Swapping side chains on a minibinder against a DUF4174 protein

The surface this binder came to cover was mostly one helix and its neighbouring loops on a DUF4174 domain-containing protein from Rhodobacterales. The structures and binding effects described here all came from model predictions, so experiments might show something different.

Target sequence: MPALACATTMATGPAMSDDGLFRELDADGGALEALQWRSRPVLVFTDDPANAAYRAQLAMLRETRSGLEERDIIVFRDTGPGGSLRARLQVEAFTLVLIGKDGGVKLRADHPVAPESLFSTIDRMPMRQREMSGE

Starting binder, a helical protein of 73 residues: PATEEQMDGLLREFIRFVKKHKLPVSSKELISMLKEIAEAMNKSGANFEAILKSIKDKRLLRYLRAFGKELNA

Structure prediction before any mutation:
């Protein structure tokens, strides 16, 4: 019976507690694997939540929600401590990584990236161009 | 020092102010301004007048003063 419960139940998991567009990155990266071929993860790493570049990057991205949604972007925040994913991506300080729907790294920067630059990178991809044509 | 929520809130409202008034600021310039605001908030906390005293970029200071006047409306 709990059964019917829950037409109104909000997503309750910590990884999904935000609005779905901005999530915390799991230490093992399991959420990224589940998103392959569906979404383009943008990973934003810092060692300090108060880091100015990190906060500025997120503030800019939050104000471009429609552009993020249109391109199937999900933003993942990671404030450490790191694990093997950070080592593989060579994360030492503030880092932004764009992962394509195929799971490959498409952009890596050690400085904030303007959302327009991020969008332009995606919009040049053949899969993205086909997506825009099918609209 | 300012909390993450206070910092995020101020940055959000400043971005919206820049867009609302179509200020002549490129995205790269805006990111730099946001970094300076965040650095000021890390030093000075969330008090707006204290933040202004920490701002070195004169263009940003001019924009923040205008922004502050609009907040009081």
């Amino acid at each position: 019976m709990p059964a019917l419960a829950c037409a109104t139940t909000m997503a309750t998991g910590p990884a999904m507690s935000d609005d779905g567009l901005f999530r915390e990155l799991d230490a093992d990266g399991g959420a990224l694997e589940a998103l392959q071929w569906r979404s383009r993860p943008v990973l934003v790493f810092t060692d300090d939540p108060a880091n100015a570049a990190y906060r500025a990057q997120l503030a800019m991205l939050r104000e471009t929600r429609s552009g993020l949604e249109e391109r199937d972007i999900i933003v993942f925040r990671d404030t450490g401590p790191g694990g093997s994913l950070r080592a593989r991506l060579q994360v030492e300080a503030f880092t932004l990584v764009l992962i394509g729907k195929d799971g490959g790294v498409k952009l890596r920067a050690d400085h904030p990236v303007a959302p327009e630059s991020l969008f332009s990178t995606i919009d040049r991809m053949p899969m993205r161009q086909r997506e825009m044509s099918g609209e | 020092p300012a909390t993450e929520e206070q910092m995020d809130g101020l940055l959000r409202e400043f971005i919206r102010f820049v867009k609302k008034h179509k200020l002549p600021v490129s995205s790269k310039e805006l990111i730099s301004m946001l970094k300076e605001i965040a650095e000021a908030m890390n030093k000075s906390g969330a008090n707006f007048e204290a933040i202004l005293k920490s701002i070195k970029d004169k263009r940003l200071l001019r924009y923040l003063r205008a922004f502050g006047k609009e907040l009081n409306a």

Along the target helix lay A52, A53, A56, A59 and M60, interspersed with charged R55, R62 and E63. Target P112, A114 and E116 sat alongside. Every swap was made in the binder, and each round was compared with the running best.

Round 1 made E4K/L30V, in helices 1 and 2, and predicted affinity fell. Neither the starting design nor the variant could be placed reliably on the target, so there were no contacts to explain the drop.

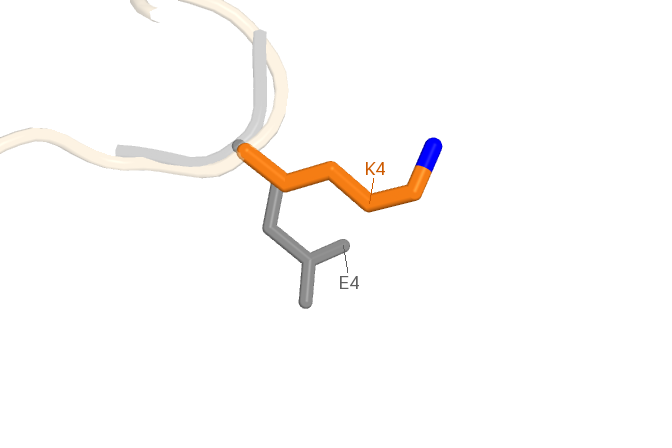
E4K is shown with the old binder laid onto the new pose, the old side chain gray and the new orange, with no target residue (blue in other close-ups) near enough to draw. The close-ups each come from a single predicted structure, whose polar contacts are dashed; the text counts only contacts that most of the models share.

Round 2 tried T3S/D57S, both in loops, and computed binding stayed about level. The binder's placement remained uncertain, and the starting design was kept.

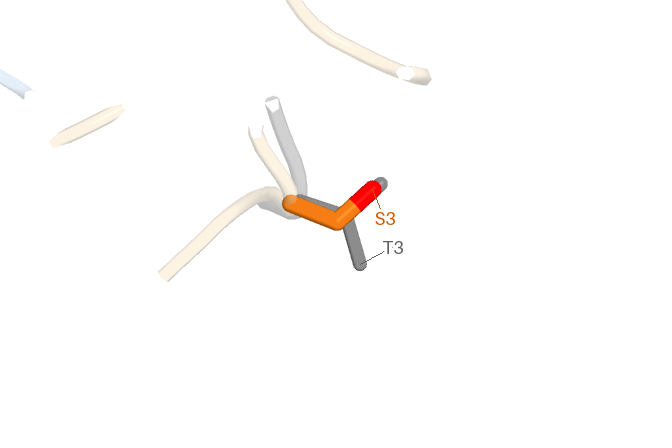
T3S is shown with no target residue in range.

With E4Q/I31Y in round 3, predicted affinity was lower. The swaps removed a charge from helix 1 and put an aromatic ring on helix 2, but without a dependable pose the cause was unclear.

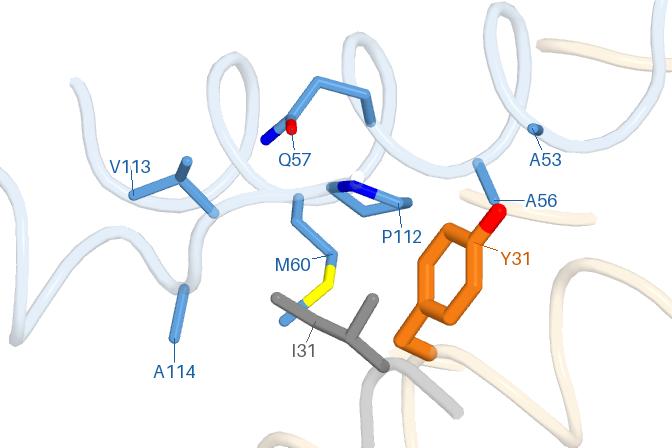
I31Y is shown with target residues including A56, M60, P112 and A114.

Round 4 brought E5K/K35I, and predicted affinity rose sharply. A defined pose emerged, with I35 on helix 2 resting against target A52 and A53, while K5 on helix 1 made no consistent contact. Alanines offer a lysine no charge partner, so isoleucine plausibly suited them better, although neither swap was tested alone. The pair entered the running best.

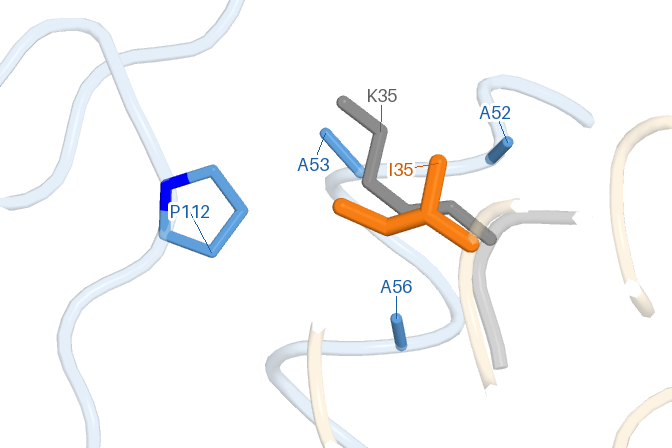
K35I is shown with target A52, A53, A56 and P112.

In round 5, L34K/E39F sent computed binding far down. On helix 2, L34 had lain against target A56 and M60, and E39 against A52; afterwards the pose was unreliable. Burying a lysine on that nonpolar surface was a likely cost, but the phenylalanine may have contributed.

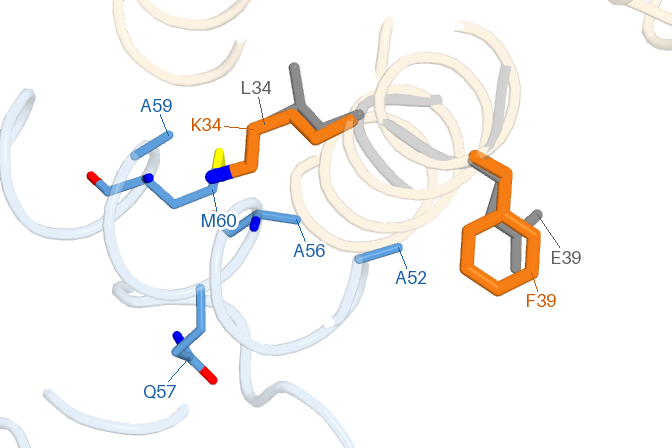
L34K/E39F is laid onto the earlier pose beside target A52, A56 and M60.

Round 6 tested I35E alone, and predicted affinity fell. The glutamate still met target A52 and A53 and also reached P112. None of these could compensate a partly buried charge, which probably explains why touching more of the target did not help.

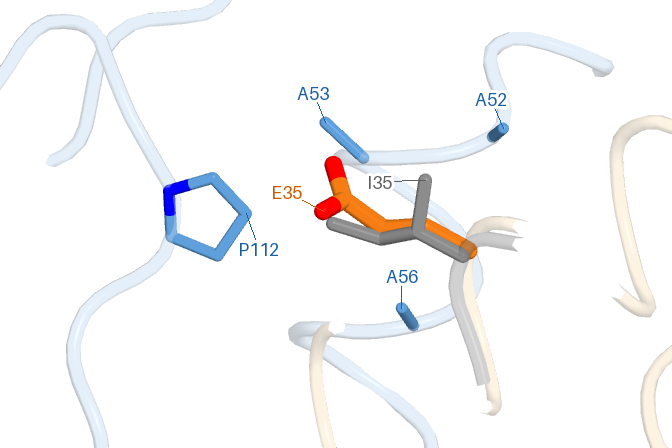
I35E is shown with target A52, A53, A56 and P112.

Round 7 put M7I/K19R into helix 1, and computed binding went up. I7 leaned on target R55 as the methionine had. R19 kept the lysine's hydrogen bond to the backbone of target E63 and also nestled against that residue. The broader arginine tip may have helped, though the swaps were not separated. Both were carried forward.

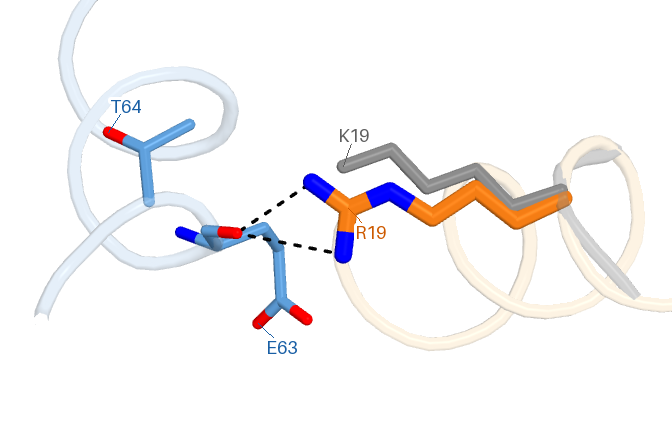
K19R is shown with target E63 and T64, the old binder laid onto the new pose.

After R16I in round 8, predicted affinity was much lower. R16, on helix 1, had lain along target E63 and formed a salt bridge with it, whereas the shorter, uncharged isoleucine only grazed it. Binder R12 picked up a salt bridge to E63, apparently without making up the loss.

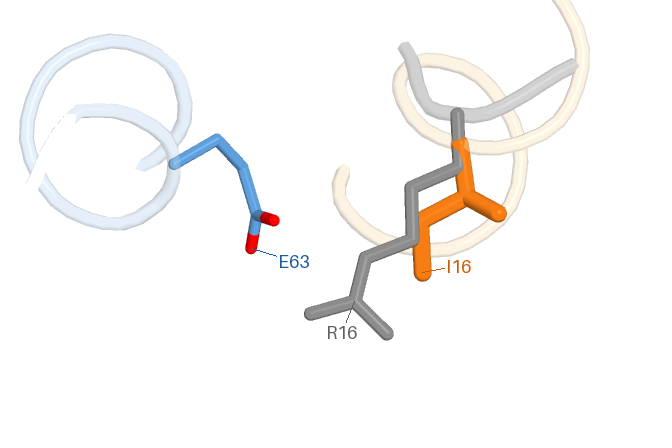
R16I is shown with target E63.

Round 9 combined R16N/I31H, and predicted affinity fell steeply. The swaps replaced the arginine paired with target E63 and the helix 2 isoleucine that had fitted against target M60, P112 and A114. No trustworthy pose remained. A polar histidine may have suited that nonpolar patch poorly, but either swap could have been responsible.

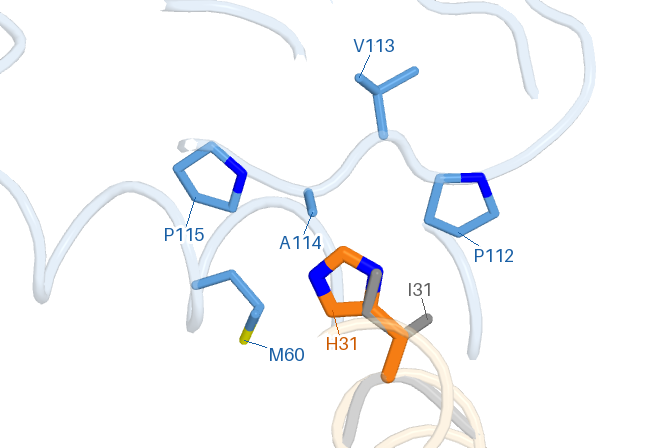
I31H is laid onto the earlier pose beside target M60, P112 and A114.

L11K, in round 10, was expected to reduce affinity greatly. L11 on helix 1 had sat against target R55 and A59, and with lysine there the binder lost its defined placement. The swap likely traded a snug hydrophobic contact for a positive charge next to an arginine.

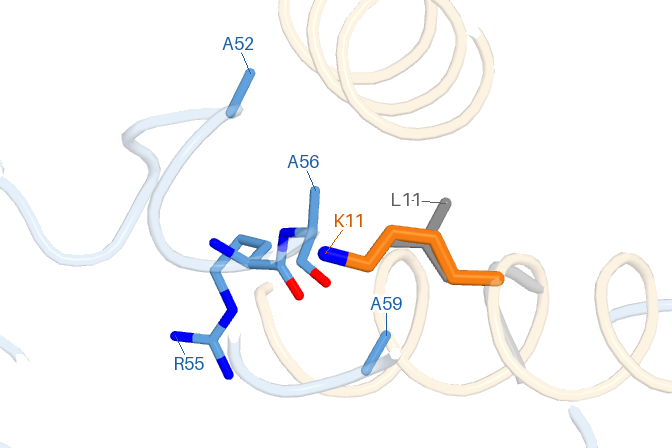
L11K is laid onto the earlier pose beside target A52, R55, A56 and A59.

Round 11 made D8Q/E39F, and computed binding went down sharply. D8 on helix 1 had formed salt bridges with target R55 and R62, which neutral glutamine cannot do, and E39 had touched target A52. The pose became uncertain, as in the earlier pair containing E39F, so the missing charge could not take all the blame.

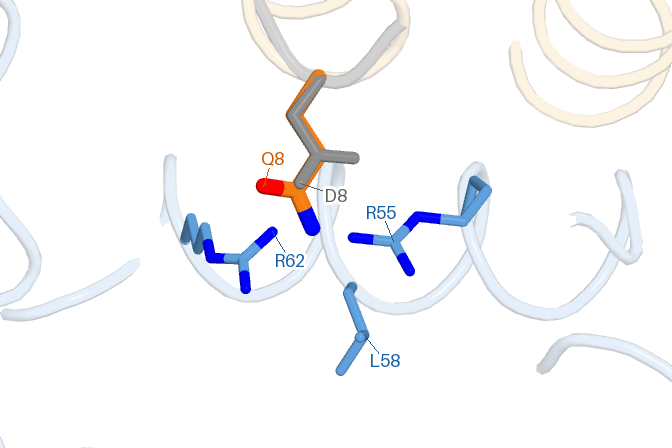
D8Q is laid onto the earlier pose beside target R55, L58 and R62.

Round 12 introduced A38L on helix 2, and predicted affinity was lower. Alanine had touched only target A52, while leucine extended to R55 and A56. However, binder E4 and L11 lost their packing against R55, and binder D8 lost its salt bridge to target R62. The larger side chain seemed to gain its contacts by crowding out those of helix 1.

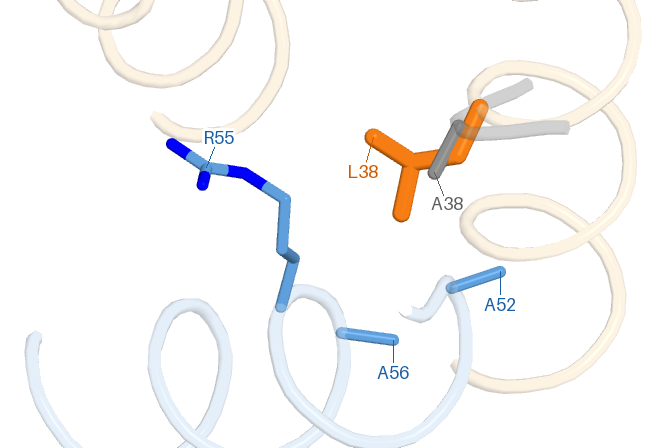
A38L is shown with target A52, R55 and A56.

Round 13 introduced L71Y on helix 4, and predicted affinity was higher. Neither leucine nor tyrosine held a lasting contact with the target, so the interface did not explain the gain. The swap joined the running best.

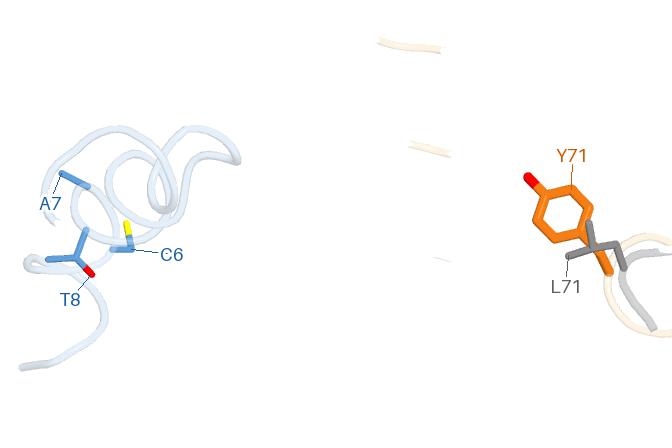
L71Y is shown with target C6, A7 and T8.

With R16H/L30V in round 14, computed binding dropped a long way. Histidine made a hydrogen bond to target E63 in place of the arginine's salt bridge and packing. On helix 2, V30 still touched target M60, as L30 had. Both side chains were shorter and may have fitted more loosely, but their shares of the loss were unknown.

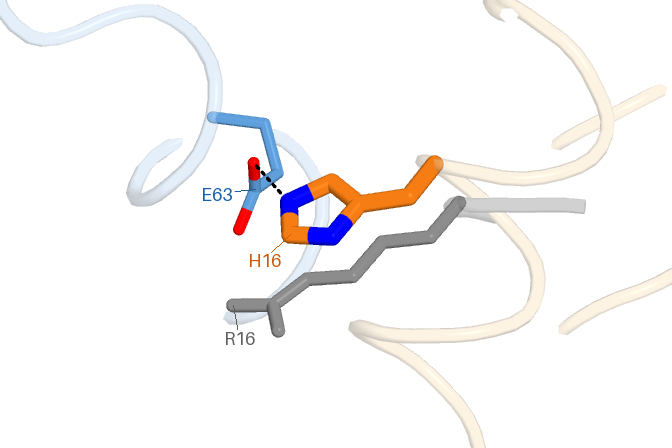
R16H is shown with target E63.

Round 15 tried L11F, and predicted affinity fell heavily. Phenylalanine kept the leucine's contacts with target R55 and A59 and added A56, but the binder shifted and its E39 came away from target A52. Taken with L11K, this suggested that the position was sensitive to size and shape as well as charge.

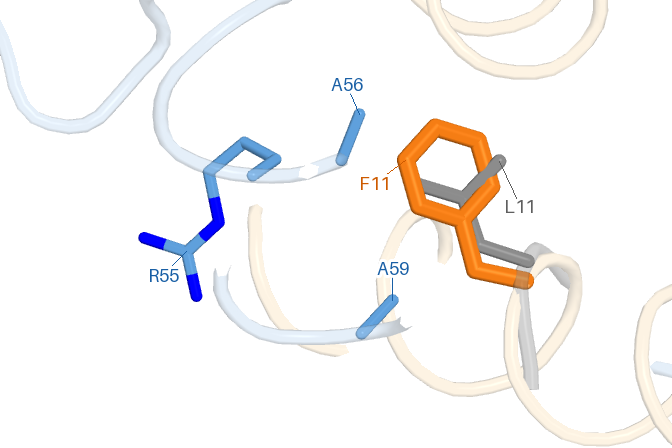
L11F is shown with target R55, A56 and A59, the old binder laid onto the new pose.

I35V/S54A, in round 16, was expected to reduce affinity substantially. Valine, one carbon smaller than isoleucine, stayed on target A52 but no longer reached A53. Position 54, on helix 3, had no regular target contact before or after. Thinner packing was a plausible cause, though an effect of S54A on the binder's own fold could not be excluded.

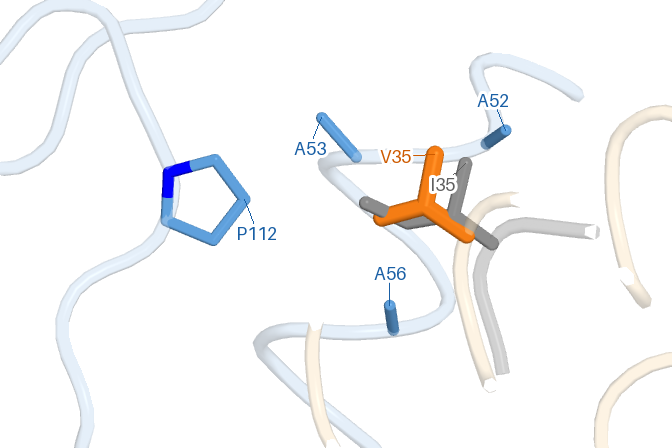
I35V is shown with target A52, A53, A56 and P112.

Round 17 made R12K/R16E on helix 1, and predicted affinity was essentially unchanged. Position 12 only brushed target E63 with either residue, and E16 put a negative charge near E63 where a salt bridge had been. Binder R19 formed its own salt bridge to E63, which may have compensated. The R16 bridge was therefore not indispensable, though the contacts did not fully explain why this pair was tolerated when R16I was not. The running best stayed as it was.

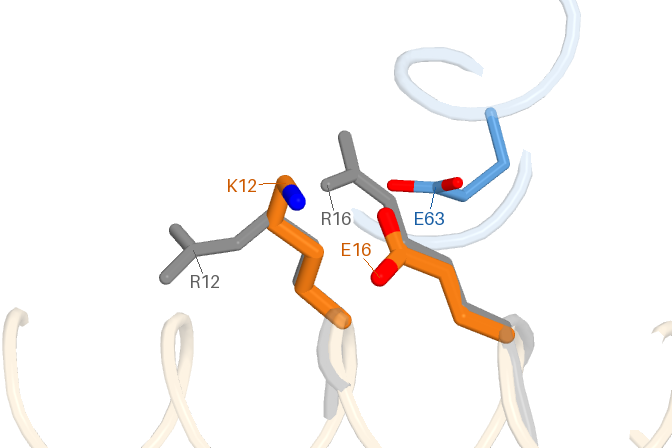
R12K/R16E is shown with target E63.

In round 18, L11Y/I35M gave much lower predicted affinity. M35 kept the contacts with target A52 and A53, and Y11 added target A56 to R55 and A59. Binder E4 gained a contact with target P49, but binder I7 left target R55, D8 lost its bridge to target R62, and E39 left target A52. As with L11F, a ring at position 11 seemed to disturb the surrounding fit, although I35M may also have mattered.

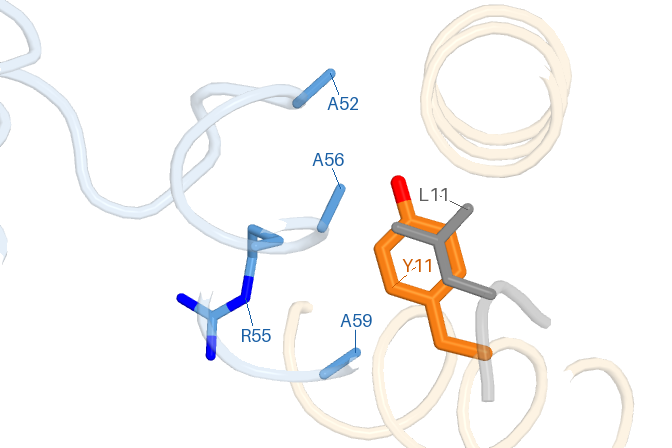
L11Y is shown with target A52, R55, A56 and A59.

The best design overall was the one from round 13, carrying E5K/M7I/K19R/K35I/L71Y. Its predicted affinity was far higher than the starting design's, and its interface was modelled with confidence.

Final sequence: PATEKQIDGLLREFIRFVRKHKLPVSSKELISMLIEIAEAMNKSGANFEAILKSIKDKRLLRYLRAFGKEYNA

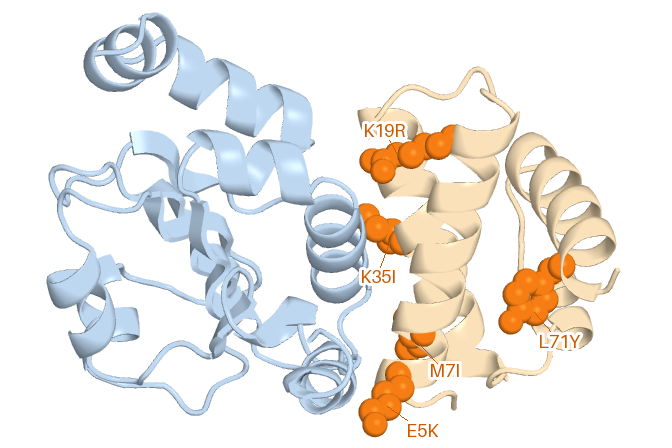
The final complex is shown with the target pale blue, the binder pale orange and the side chains that differ from the start as orange spheres.

On this target, the predictions favored aliphatic side chains of moderate size over the alanine-rich surface and M60. Binder L11 covered target R55 and A59, I35 covered A52 and A53, and I15, L30, I31 and L34 gathered around target M60, with I31 also reaching P112 and A114. A small residue at binder position 38 appeared to leave room for helix 1.

Around that core, they favored complementary charges. Binder E4 and D8 paired with target R55, with I7 resting against it and D8 also reaching R62, while binder R16 and R19 met target E63. At the edges, binder S27 hydrogen-bonded to target E116 and binder N42 to the backbone of target A50, though these, like I15, were never varied.

The predictions argued against lysine or an aromatic ring at position 11, glutamate at 35, leucine at 38 and isoleucine at 16. Paired swaps gave less certain warnings against polar residues at 31 and 34, a neutral residue at 8 and phenylalanine at 39. A bulkier side chain repeatedly touched more of the target while computed binding went down, so a swap was best judged by what happened to its neighbours' contacts as well as its own.